User: Which surface does this nanobody cover on its target, glucose-inhibited division protein B from Thioalkalivibrio?

Target: MQLGEKIVLKGINAVWLGLAMTALLVACGGERVSPVTLEQLAASAPAFNGELVETEGVVNRFDDPEHYWLEDDAINRVAVKPGSAVRDHLGENLRVVGRFSYHPEEGRRIEIDAAATAALRASP

Starting nanobody: EVQLVESGGGLVQAGGSLRLSCAASGSLSNIYGMGWYRQAPGKQRVVVASINSNGRIYYSNSVKGRFTISRDNAKNTVYLQMNSLKPEDTAVYYCWLSDRGWREYWGQGTQVTVSS

Reply: It covers the target's strands and loop from F62 to R77, where nonpolar A74 and I75 sit among charged residues, along with E105 to R108 and helix residue E39. Numbering is sequential along each chain, not by an antibody scheme. All structures and binding outcomes here are computed predictions, not laboratory measurements.

User: Do N54G, S98D and W102F together leave binding increased, decreased or unchanged?

Reply: Decreased, by prediction. In CDR3, D98 gains a salt bridge with target R77, while F102 leaves the tryptophan's partners, target E105 and E106, for H67. CDR2 position 54 has no steady contact either way, but nearby N52 loses target I75. No single replacement can be blamed.

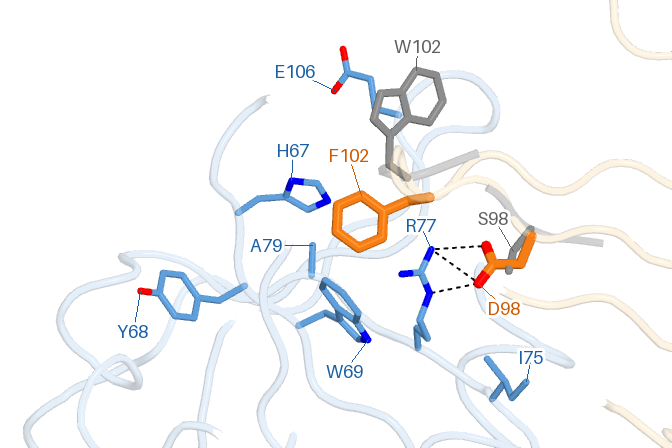
W102F and S98D near target H67, R77 and E106, with old side chains gray, new ones orange and target residues blue. In every panel, a dashed line is a polar contact in that particular model; the text counts only contacts that most of the models share.

User: Would the E104P variant be a stronger or a weaker candidate?

Reply: Much weaker, the prediction suggests. E104 in CDR3 forms a salt bridge with target R108, and the variant has no reliable pose. Proline removes the charge and restricts the backbone, and either could matter in this version of the loop.

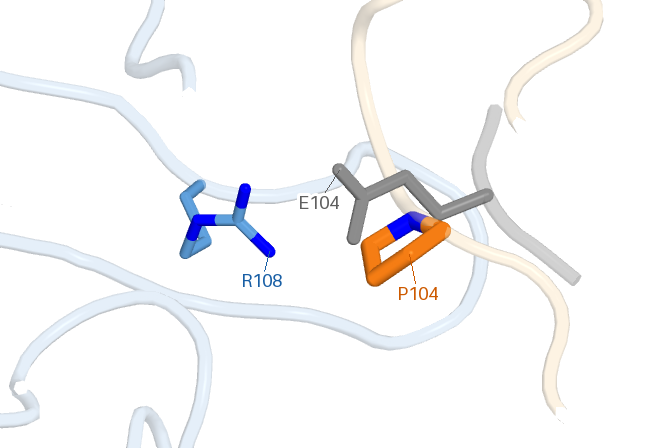
E104P beside target R108, with the variant laid onto the starting pose.

User: Does combining R56D, G101P and W102F raise, lower or preserve binding?

Reply: It lowers predicted binding sharply. CDR2 position 56 loses its salt bridge with target E71 and its hydrogen bond to the D73 backbone, and an acid probably suits that acidic patch poorly. In CDR3, P101 loses glycine's backbone hydrogen bond to target R77. F102 settles against target H67, W69, R77 and A79, without rescuing the combination.

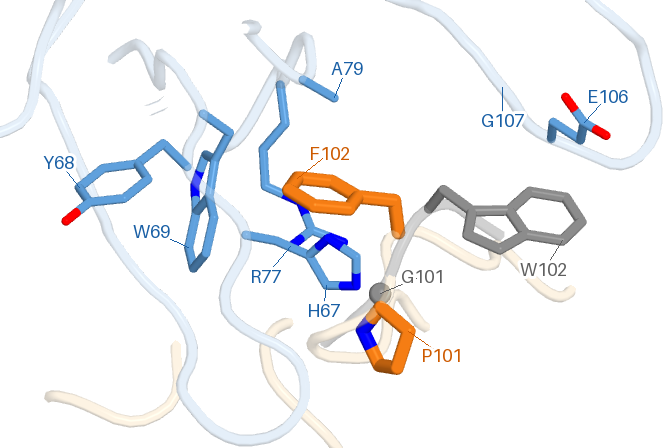
W102F and G101P near target H67, W69, R77 and A79.

User: Suppose someone swaps in S98G. Is that an upgrade?

Reply: No, more of a wash in the prediction. Serine and glycine both only graze target R77, so the serine side chain probably contributes little. The starting design remains the current lead.

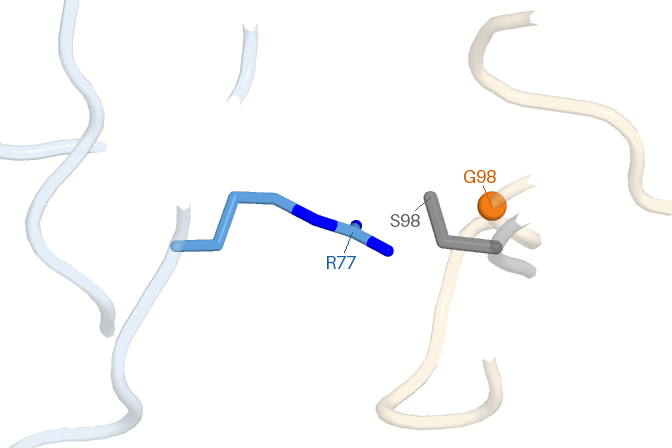
S98G beside target R77.

User: Should I expect N52R to leave binding intact, or change it?

Reply: Expect it to stay about intact. The CDR2 arginine keeps asparagine's contact with target I75, adding a salt bridge to E71 and a hydrogen bond to the D72 backbone. However, binder R56 loses its bonds to target E71 and D73, so one arginine may simply displace the other. The replacement is not kept.

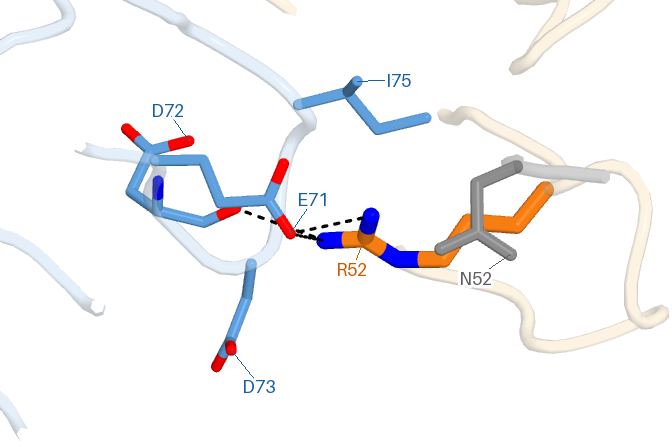
N52R with target E71, D72, D73 and I75.

User: How would you classify the effect of N52S, D99I and E104V?

Reply: Predicted binding is greatly decreased. Originally, N52 rests on target I75, the D99 backbone bonds to target R77, and E104 pairs with target R108. The variant cannot be placed with confidence, so which contacts survive is unknown.

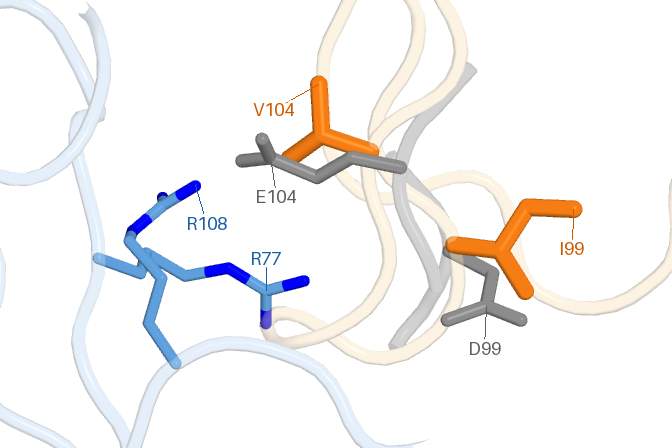
E104V and D99I near target R77 and R108, overlaid on the starting pose.

User: Would S98D alone make a stronger or a weaker candidate?

Reply: Stronger, as modelled. Where serine only brushes target R77, aspartate lies against it and forms a salt bridge. That charge pairing plausibly outweighs the loss of backbone hydrogen bonds from binder D99 and G101 to the same arginine. This variant becomes the current lead, and its result suggests that the earlier setback with S98D involves the accompanying replacements.

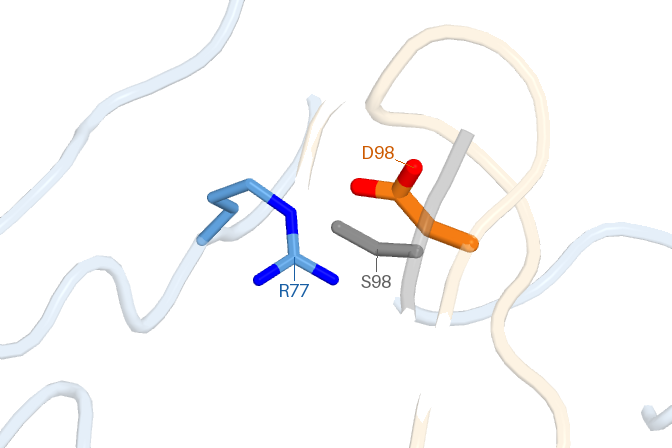
S98D beside target R77.

User: On that lead, indicate whether Y58V, R100V and R103Y raise, lower or preserve binding.

Reply: They lower it greatly, by prediction. In the lead, CDR2's Y58 covers target D73 and A74. In CDR3, R100 touches target F62 and H67, and R103 meets target P104 and E105. No trustworthy pose emerges for the variant, and the three effects cannot be separated.

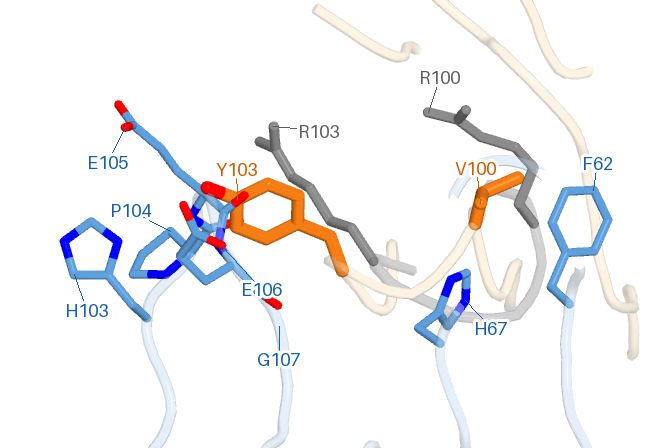
R100V and R103Y near target F62, H67, P104 and E105, overlaid on the lead's pose.

User: Would swapping in N52D be an upgrade?

Reply: No, a large predicted downgrade. Aspartate touches target I75 just as asparagine does, but brings a negative charge close to target E71. Repulsion is the likely cause, since the shape hardly changes and arginine is tolerated here in the starting design.

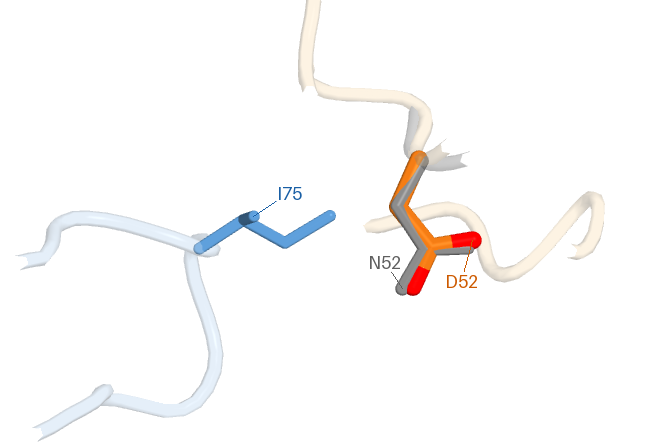
N52D beside target I75, with the old binder laid onto the new pose.

User: Should I expect N52V, G101W and W102H to change binding?

Reply: Yes, expect a large change for the worse. V52 still touches target I75. Positions 101 and 102, previously in slight contact, engage more: W101 meets target P65, and H102 hydrogen-bonds to target H67 and lies against W69, R77 and A79. But the pose shifts, and framework residues Y37 and V47 lose target E39. The local gains may come at the expense of the overall fit.

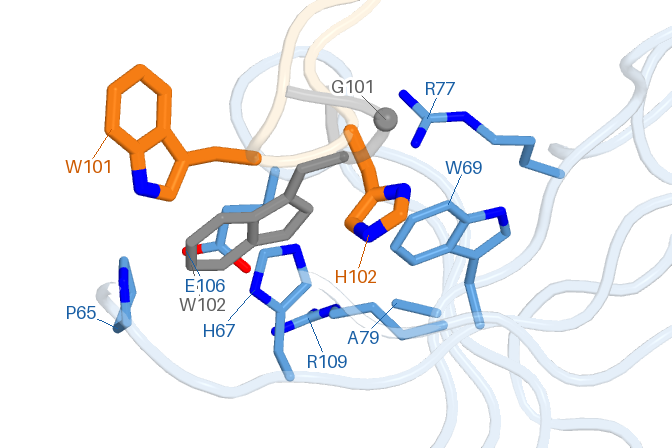
W102H and G101W near target P65, H67, W69 and R77.

User: Classify binding after D98E: increased, decreased or unchanged?

Reply: Greatly decreased, as computed. Glutamate forms salt bridges with both target R77 and R108, but lacks aspartate's close packing against R77. The pose shifts, with binder Y37 leaving target E39 and binder S50 leaving target I75. The extra methylene may keep the charges from pairing without moving the nanobody.

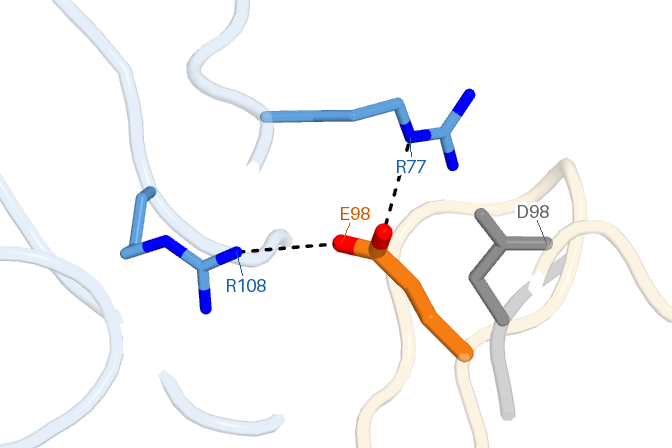
D98E with target R77 and R108.

User: Is the W96Q variant a stronger or a weaker candidate?

Reply: Far weaker, by prediction. In the current lead, W96 at the base of CDR3 lies against target R77, which glutamine scarcely reaches. A broad aromatic ring probably supports that arginine better than a small, flexible amide does.

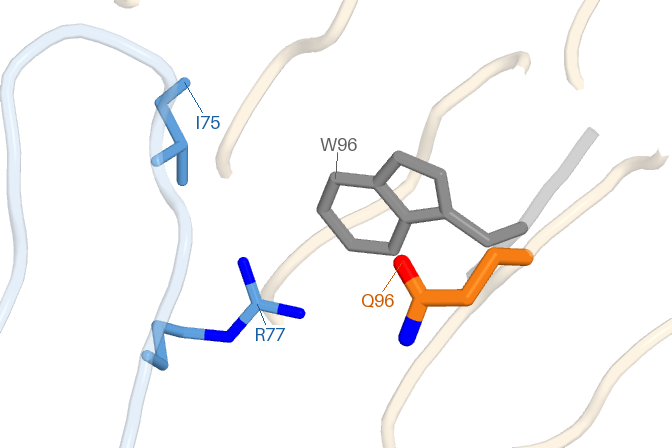
W96Q near target I75 and R77.

User: Do N30W, R56F and Y58V raise, lower or preserve binding?

Reply: They lower predicted binding steeply. In the lead, CDR1's N30 touches target F62, R56 bonds to target E71 and the D72 and D73 backbone, and Y58 covers target D73 and A74. Phenylalanine cannot supply arginine's polar bonds, which may contribute, but there is no dependable pose to confirm it.

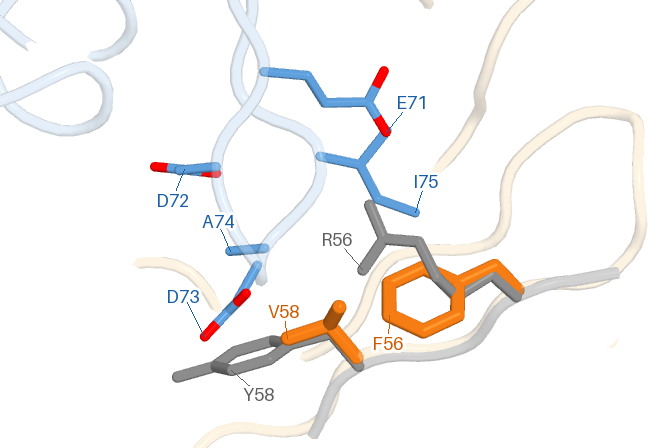
R56F and Y58V near target E71 through I75, overlaid on the lead's pose.

User: Suppose someone introduces Y32L, R100T and G101Y. An upgrade?

Reply: No, a large computed downgrade. Y32 in CDR1 hydrogen-bonds to target N60 and E71 and nestles against W69, E71 and R77. Leucine instead touches target F62 and bonds to R77 through its own backbone. T100 keeps the arginine's contacts, and position 101 remains marginal. Losing Y32 is the likeliest cause, though it is not isolated.

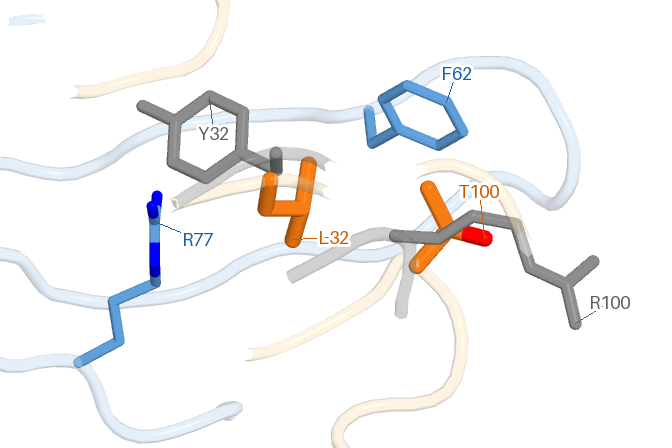
Y32L and R100T near target F62 and R77, with the old binder laid onto the new pose.

User: Should S50N leave binding intact, or change it?

Reply: It is predicted to change it for the worse. Both residues at this CDR2 position bond to the target's A74 backbone and touch I75, so the local contacts do not explain the result. Elsewhere, binder Y37 and V47 each lose an interaction with target E39, perhaps an indirect cost of the larger side chain.

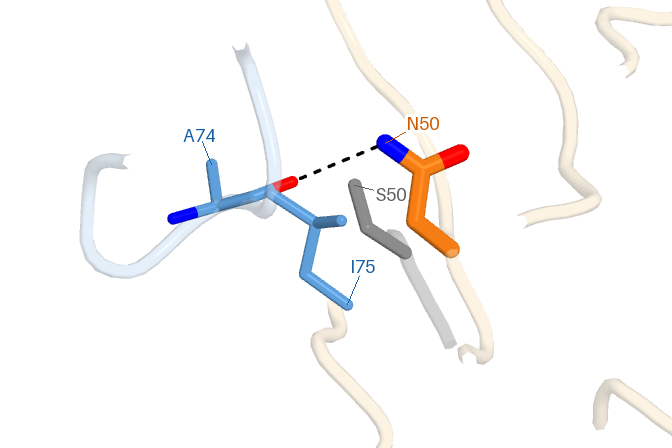
S50N beside target A74 and I75.

User: How would you classify the effect of G33A, W102F and E104P together?

Reply: Predicted binding is increased, and this variant becomes the current lead. Where W102 only skims the target, F102 lies against target H67, W69, R77, V78 and A79 and makes a backbone-to-backbone hydrogen bond with R108. Binder P104 gives up glutamate's salt bridges with target R77 and R108 and rests on target Y102, while binder D98 now pairs with both arginines. A33 in CDR1 adds a faint touch on target I75.

Aspartate at 98 may cover for the lost charge, which could explain why proline is accepted here but not in the starting design. W102F also appears in losing variants, so the credit belongs to the combination.

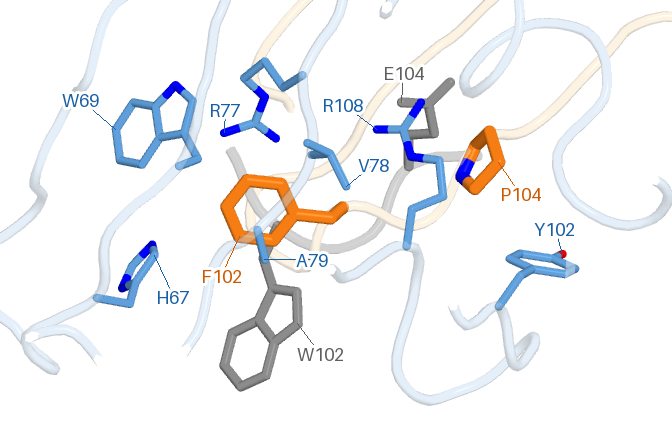
W102F and E104P near target H67, W69, R77, Y102 and R108.

User: Which design is best overall?

Reply: The one carrying G33A, S98D, W102F and E104P. Its predicted binding is far better than the starting design's, and its interface is modelled with confidence.

Final sequence: EVQLVESGGGLVQAGGSLRLSCAASGSLSNIYAMGWYRQAPGKQRVVVASINSNGRIYYSNSVKGRFTISRDNAKNTVYLQMNSLKPEDTAVYYCWLDDRGFRPYWGQGTQVTVSS

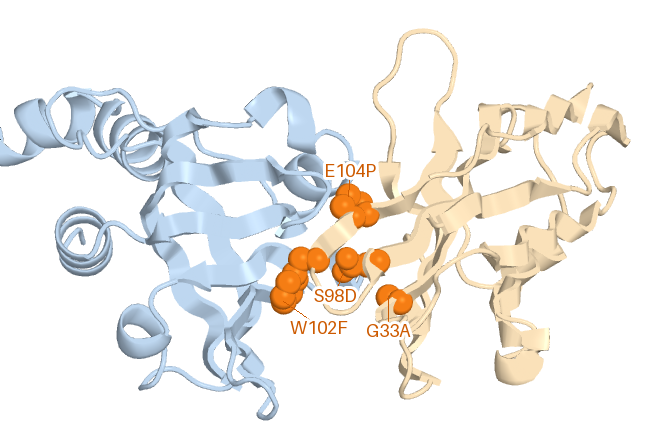
The whole final complex, with the target pale blue, the binder pale orange and the side chains that differ from the start as orange spheres.

User: What does this target want from a binder?

Reply: The predictions favor a short acid at binder position 98, facing target R77 and R108, with aspartate well ahead of glutamate. Alongside it, they favor F102 on the target surface around H67 and W69 and proline at 104 against target Y102, as a set with A33.

Around target E71 to I75, the favored design keeps Y32 for its ring and hydrogen bond, a small serine at 50, a neutral asparagine at 52, a positive R56 and an aromatic Y58, although the evidence for 32, 56 and 58 comes only from combined replacements. Framework Y37 and V47 hold target E39, and tryptophan is preferred to glutamine at binder position 96.

The predictions argue against an acid near target E71, asparagine at binder position 50, and proline at 104 without supporting changes. They also caution against gaining CDR3 contacts at the price of shifting the rest of the interface.